The target is human growth/differentiation factor 5.

Target sequence: APLATRQGKRPSKNLKARCSRKALHVNFKDMGWDDWIIAPLEYEAFHCEGLCEFPLRSHLEPTNHAVIQTLMNSMDPESTPPTCCVPTRLSPISILFIDSANNVVYKQYEDMVVESCGCR

Starting minibinder sequence: NDMTKEELIKEIAKLAKKIFKKLKKLSKKGKNVDELTEMFFEYPFSFVEMIVQGESKKKFKKMKKKLEKLLEEVEKLQ

The two are predicted to dock like this:
């Protein structure tokens, strides 16, 4: 049988939250922008948060550079910083709004929702 | 003295609300606000995009300065 996880010596409390997508709710009414935004008045944008530590798992979609940087960080943290947890895929939303001259505008805005996070 | 990124974000949201209210009031008075309105509406959704992408404090400072300059132009029309 394989020697799975005999390395469970790492305390579970030392498991820092790894890079992942977290909730980030945007509420235009709370921002005081409901004077011009008709819809949506709120949406879930998400954001990226967490640690990028060696080894980088494949779902974090690291570049080869990020893998090397993370390895160097694991070997000498004071000389090489870890990579950053950042969006890797984003999607648009469409917004219906009224300008100051009372024109109704429907426009698509890119990069408004985080679909995935990774270490780069 | 130095604003945090979170404080900058709150200030930009307030500034955008202020500019819009002034433009709307000027429009109701019959002033021609077409150019200033077009300039203004480049900002709100770029600002939200910057928040989503986790942009740097420096970029938020730059946006705040641009909006302050726009507010000055709006106030000249009052």
């Amino acid at each position: 049988a394989p020697l799975a996880t005999r390395q469970g010596k790492r305390p579970s409390k030392n498991l820092k939250a790894r890079c992942s997508r977290k909730a980030l709710h945007v509420n235009f009414k709370d921002m005081g922008w409901d004077d011009w935004i008709i819809a949506p008045l709120e949406y879930e944008a998400f954001h990226c948060e967490g640690l990028c530590e060696f080894p980088l798992r494949s779902h974090l979609e690291p570049t080869n550079h990020a893998v090397i940087q993370t390895l160097m960080n694991s070997m000498d943290p004071e000389s090489t910083p870890p990579t950053c947890c950042v969006p890797t895929r984003l999607s648009p939303i469409s917004i219906l709004f009224i300008d100051s001259a009372n024109n109704v505008v429907y426009k698509q805005y890119e990069d408004m929702v985080v679909e995935s996070c990774g270490c780069r | 003295n130095d604003m945090t990124k979170e404080e900058l974000i709150k200030e930009i949201a307030k500034l955008a609300k202020k500019i819009f209210k002034k433009l709307k009031k000027l429009s109701k008075k019959g002033k021609n606000v077409d150019e200033l309105t077009e300039m203004f509406f480049e900002y709100p959704f770029s600002f939200v995009e910057m928040i989503v992408q986790g942009e740097s404090k420096k970029k938020f400072k730059k946006m705040k300065k641009k909006l302050e300059k726009l507010l000055e132009e709006v106030e000249k029309l009052q």

All structures and binding effects described here are computed, not measured.

Against the target, the Lys17→His form of the binder is predicted to perform on a par with the starting design, which remains the reference. In the first helix, Lys17 rests against target Gly32. Histidine adds hydrogen bonds to the Gly32 backbone and target Asp35, and reaches target Trp33. Contacts lost elsewhere may offset these gains.

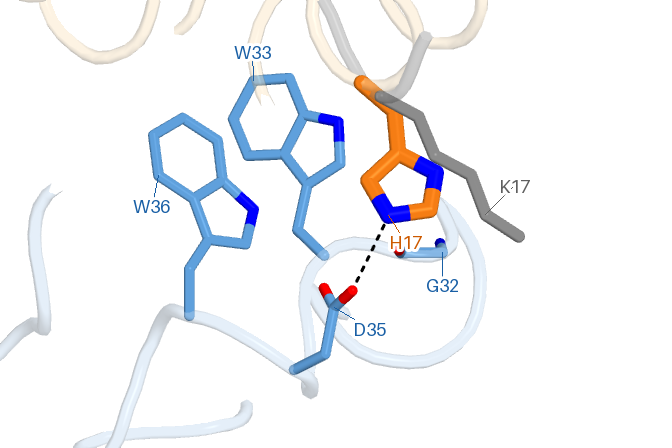
Lys17→His beside target Gly32, Trp33 and Asp35, with the old side chain gray, the new one orange and target residues blue. Here and below, any dashes link polar atoms that lie close in one sampled model; a bond that most other predictions lack is treated as absent in the text.

The Phe20→Asn + Asp34→Ile variant loses a great deal of predicted affinity, and no reliable bound structure emerges. In the reference, Phe20 of the first helix lies against target Asp35, Trp36, Asp99 and Ser100, whereas binder Asp34 only grazes target Ala101. Loss of the aromatic ring is the likelier cause, although the edits are not separated.

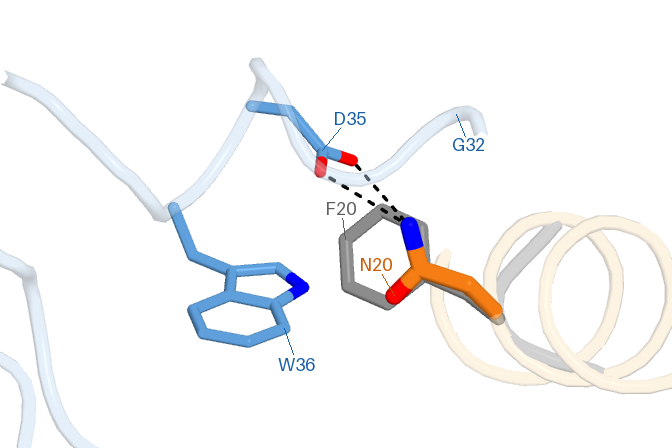
Phe20→Asn near target Gly32, Asp35 and Trp36, with the old binder laid onto the new pose.

For Glu49→Arg + Lys64→Leu, the computed binding verdict is favorable, and this design becomes the reference. Glu49, in the second helix, holds a negative charge close to target Asp111. Arginine reverses that charge and contacts both Asp111 and target Met112. Relief of repulsion is a plausible explanation, though Leu64, in the third helix and without lasting target contact, may contribute indirectly.

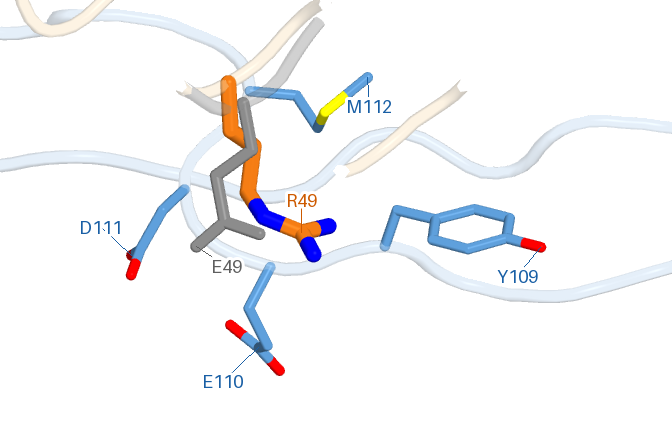
Glu49→Arg beside target Glu110, Asp111 and Met112.

The predicted affinity conferred by Asn1→Ser + Ser27→His + Phe41→Ile roughly equals that of the reference, which stays. Binder position 1 makes no stable contact either way. His27 gives up a hydrogen bond to the backbone of target Ser100, and Ile41 keeps target Phe97 but leaves Trp36 and Asp99. A new salt bridge from binder Glu42 to target Lys107 may compensate.

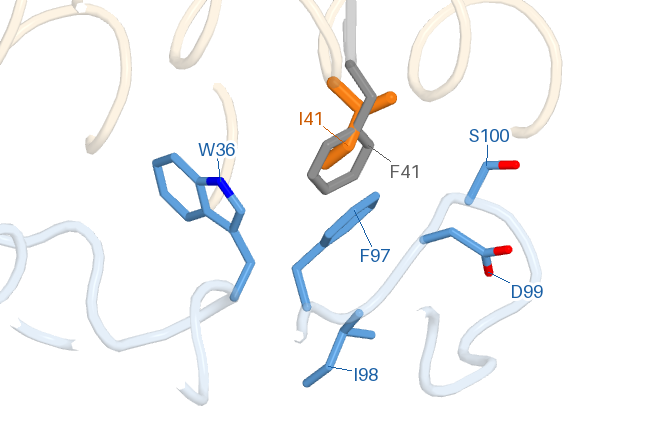
Phe41→Ile beside target Trp36, Phe97 and Asp99.

The Lys17→His + Pro44→Ala + Ser56→Pro form is predicted to perform far better than the reference, and all three edits are carried forward. His17 trades a salt bridge with target Asp35 for a hydrogen bond. Ala44, in the second helix, retains target Trp33 but loses Trp36, which binder Phe45 now touches. Pro56 lies in a loop without steady target contact.

These contacts hardly explain so large a gain, and His17 alone was neutral earlier. The backbone may matter more, since proline disrupts a helix but can stiffen a loop. Neither proline edit is tested alone, however.

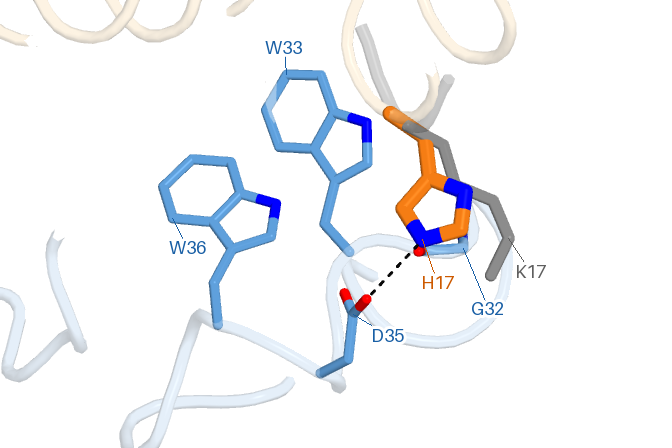
Lys17→His beside target Gly32, Trp33 and Asp35.

The Val52→Ile variant keeps about the same predicted affinity and is not adopted. Late in the second helix, valine touches target Ala45, and the longer isoleucine also reaches target Met112. The extra nonpolar contact brings no clear benefit, perhaps because the salt bridge from binder Glu42 to target Lys107, present in the reference, disappears.

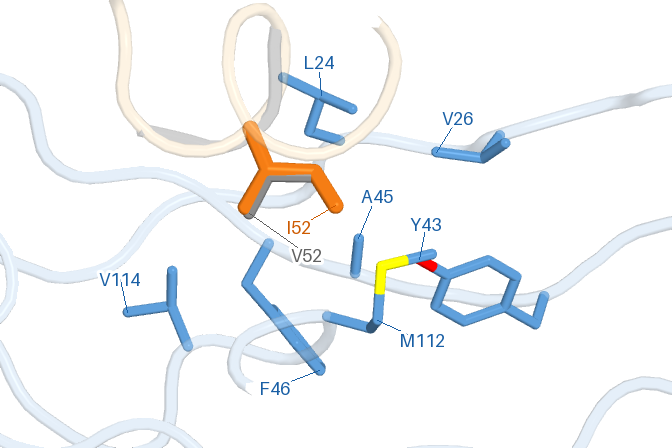
Val52→Ile beside target Ala45 and Met112.

For Lys24→Tyr + Thr37→Asn + Val52→Leu, the computed verdict is strongly unfavorable, and the binder cannot be placed on the target with confidence. In the reference, binder Lys24 skims target Ser100 and Asn102, Thr37 hydrogen-bonds to target Ser100, and Val52 meets target Ala45. The new shapes may fit these sites poorly, but no single edit can be blamed.

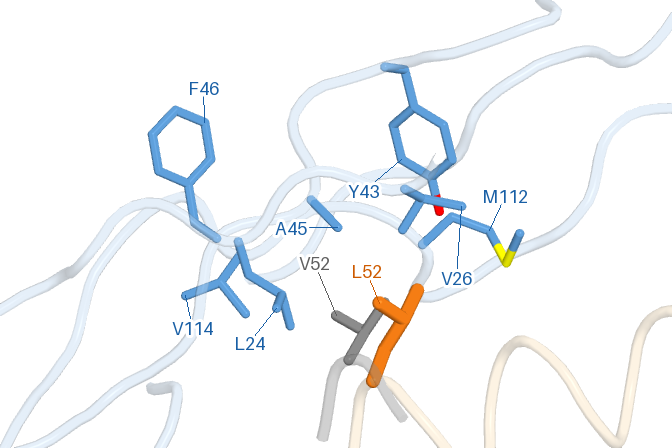
Val52→Leu near target Tyr43, Ala45 and Met112.

The modelled affinity conferred by Val33→Leu trails that of the reference. Valine, in the loop between the first two helices, only brushes target Ser100, and leucine has no lasting contact. Binder Ser27 and Thr37 both lose their packing against Ser100, suggesting that the larger residue disturbs its neighbors.

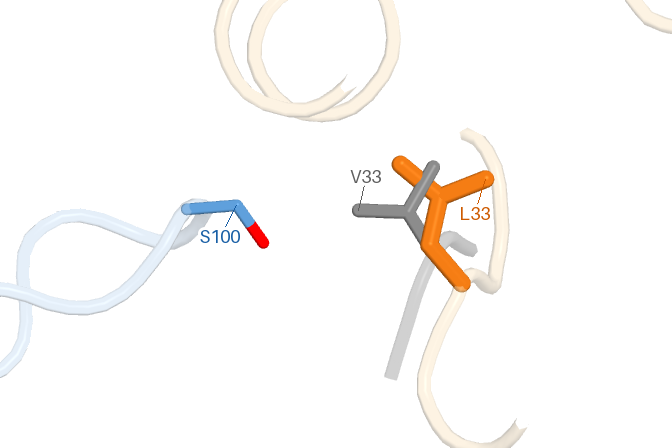
Val33→Leu near target Ser100.

Against the target, the Thr37→Ser + Val48→Ile form is expected to perform much like the reference, which is retained. Both edits lie in the second helix. Ser37 preserves the hydrogen bond to target Ser100 but loses the packing, consistent with keeping a hydroxyl and shedding a methyl group. Ile48 adds target Met31 to valine's contacts with Phe28, Trp33 and Met112. The edits may each be tolerated, or they may cancel.

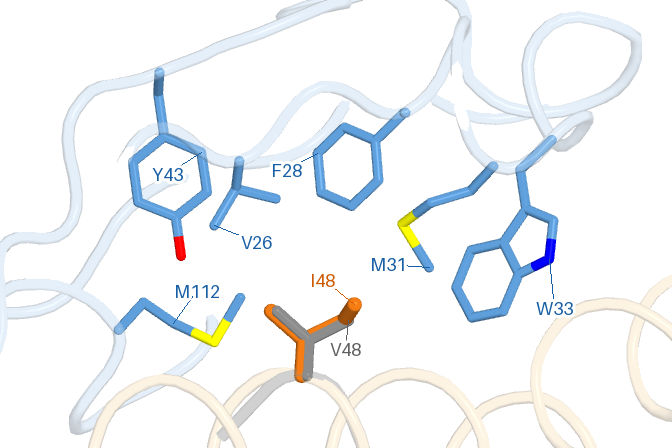
Val48→Ile among target Phe28, Met31, Trp33 and Met112.

The Phe41→Ile variant gains a little predicted affinity and becomes the reference. In the second helix, phenylalanine spans target Trp36, Phe97 and Asp99, while isoleucine touches only Phe97. However, binder Thr37, Ala44 and Phe45 now reach target Asp99, Trp36 and Phe97, respectively. A smaller hydrophobic side chain may let the surrounding helix settle more closely.

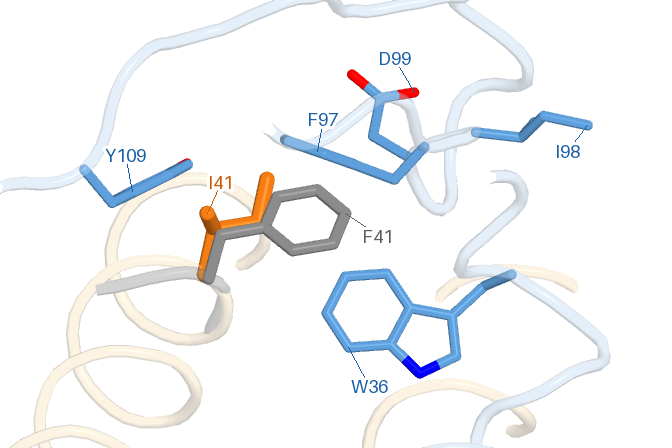
Phe41→Ile beside target Trp36, Phe97 and Asp99.

For His17→Lys + Ser27→His + Gln53→Ala, the predicted binding verdict is neutral, so the reference stands. Lys17 still touches target Gly32 but lacks histidine's hydrogen bonds, and Ala53 gives up glutamine's contact with target Leu90. His27, in the first helix, sits more fully against target Ser100 and Ala101 than serine does, which may balance those losses.

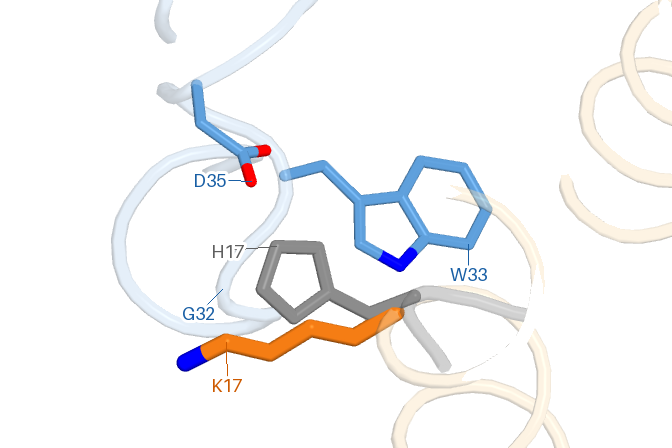
His17→Lys beside target Gly32, Trp33 and Asp35.

The computed affinity conferred by Ser27→Lys + Ile51→Leu falls far below that of the reference. Lys27 gains a hydrogen bond to the backbone of target Ser100. Leu51, in the second helix, grazes target Leu24 as isoleucine does, and now Met31 too. These local changes do not explain the drop. Elsewhere, hydrogen bonds from binder Ala13 to target Trp33 and from binder His17 to target Asp35 vanish, suggesting a shifted first helix.

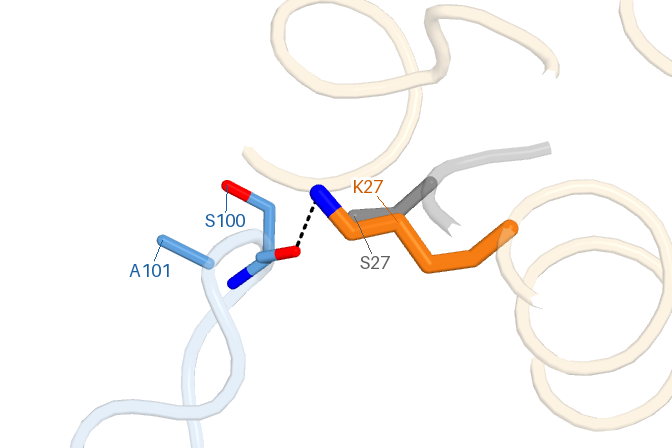
Ser27→Lys beside target Ser100 and Ala101.

The His17→Lys + Leu23→Ile form is predicted to perform far worse than the reference. Lys17 again loses the hydrogen bonds to target Gly32 and Asp35, and position 23 loses a faint contact with target Ser100. Binder Ala13 and Ala16 also let go of target Trp33. Because Lys17 was tolerated in other designs, suspicion falls on Ile23, whose branching near the backbone may suit the first helix poorly, or on the combination.

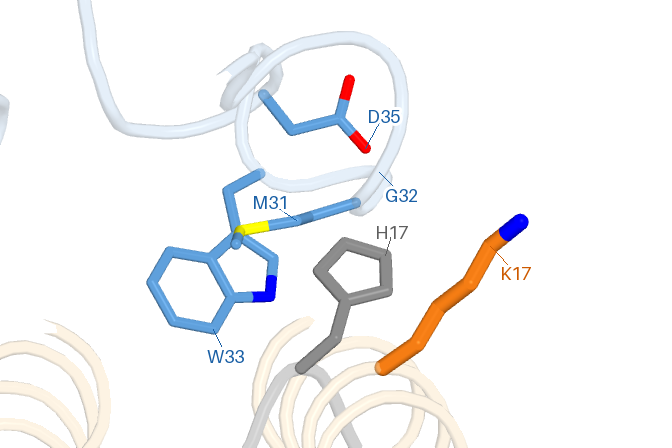
His17→Lys near target Met31, Gly32, Trp33 and Asp35.

The Ile41→His variant roughly keeps its modelled affinity, and isoleucine stays in the reference. Histidine retains target Phe97 and regains Trp36 and Asp99, much like the original phenylalanine. Meanwhile, binder Phe20 loses target Asp99 and Ser100, so the ring seems to redistribute contact without a net benefit.

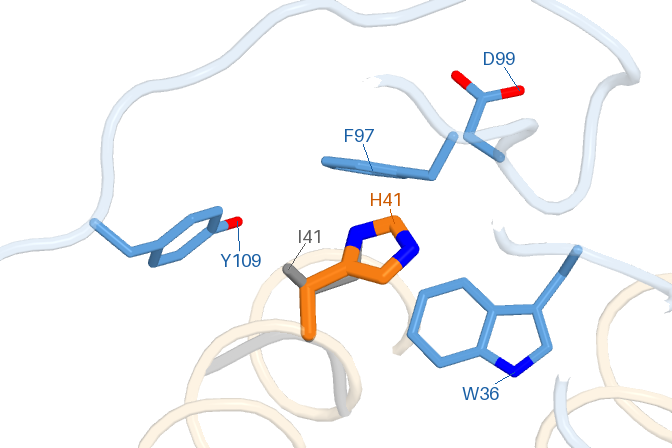
Ile41→His beside target Trp36, Phe97 and Asp99.

For His17→Lys + Ser27→Gln + Ile51→Leu, the predicted verdict is strongly unfavorable, and the reference is unchanged. Lys17 forfeits histidine's hydrogen bonds, Gln27 leans on target Ser100 and Ala101, and Leu51 skims target Leu24 and Met31, while binder Phe47 loses Met31. Both designs containing Leu51 fare badly, hinting that isoleucine supports the binder's own packing, although both also alter Ser27.

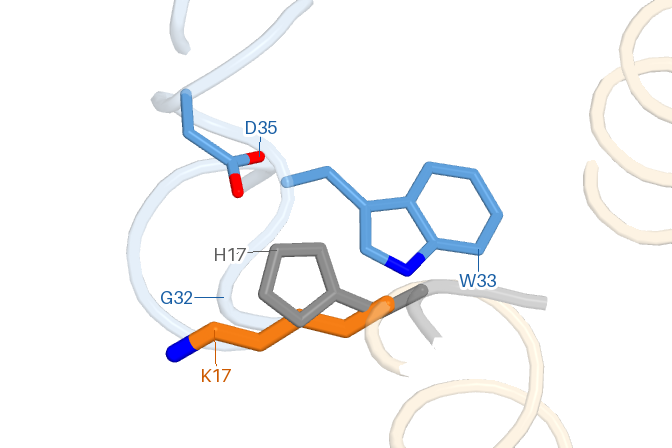
His17→Lys beside target Gly32, Trp33 and Asp35.

The best design overall carries Lys17→His + Phe41→Ile + Pro44→Ala + Glu49→Arg + Ser56→Pro + Lys64→Leu. It is predicted to bind far better than the starting design, with a confidently modelled interface.

Final sequence: NDMTKEELIKEIAKLAHKIFKKLKKLSKKGKNVDELTEMFIEYAFSFVRMIVQGEPKKKFKKMLKKLEKLLEEVEKLQ

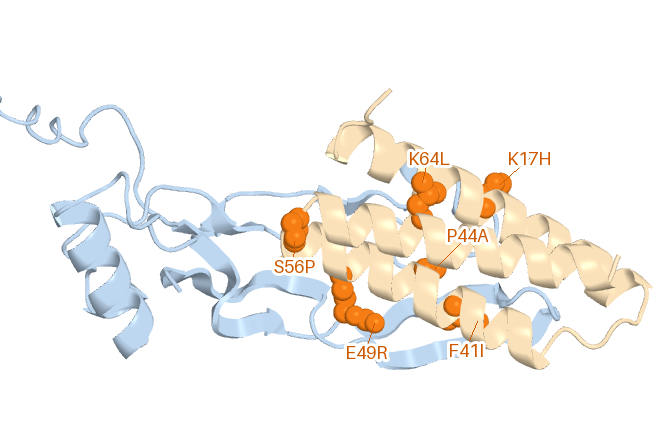
The whole final complex, with the target pale blue, the binder pale orange and side chains that differ from the start as orange spheres.

The predictions favor a binder whose first two helices cover the target's hydrophobic surface around Trp33 and Trp36. Binder Ala13, Ala16, Ala44, Phe47 and Val48 surround Trp33, while Phe20, Phe40, Ala44 and Phe45 meet Trp36. Phe45 also extends to target Ile37, Ile95, Phe97 and Tyr109. Many of these binder positions are never varied, so their importance is inferred from contacts alone. Extra bulk is not reliably rewarded: isoleucine slightly outperforms phenylalanine at binder position 41, and valine suffices at 48 and 52.

Around this core, the favored binder has arginine in place of an acid at position 49, facing target Asp111, and a small hydroxyl-bearing residue at 37, facing target Ser100. Histidine at binder position 17 hydrogen-bonds to target Gly32 and Asp35, though lysine can serve in some settings. Alanine at helical position 44 and proline at loop position 56 are favored as part of a combined change.

The predictions argue against Val33→Leu and, less certainly because they appear only with other edits, against Phe20→Asn, Leu23→Ile and Ile51→Leu. The combination Lys24→Tyr + Thr37→Asn + Val52→Leu is also best avoided. Even a conservative edit at a residue that scarcely meets the target can cost predicted affinity.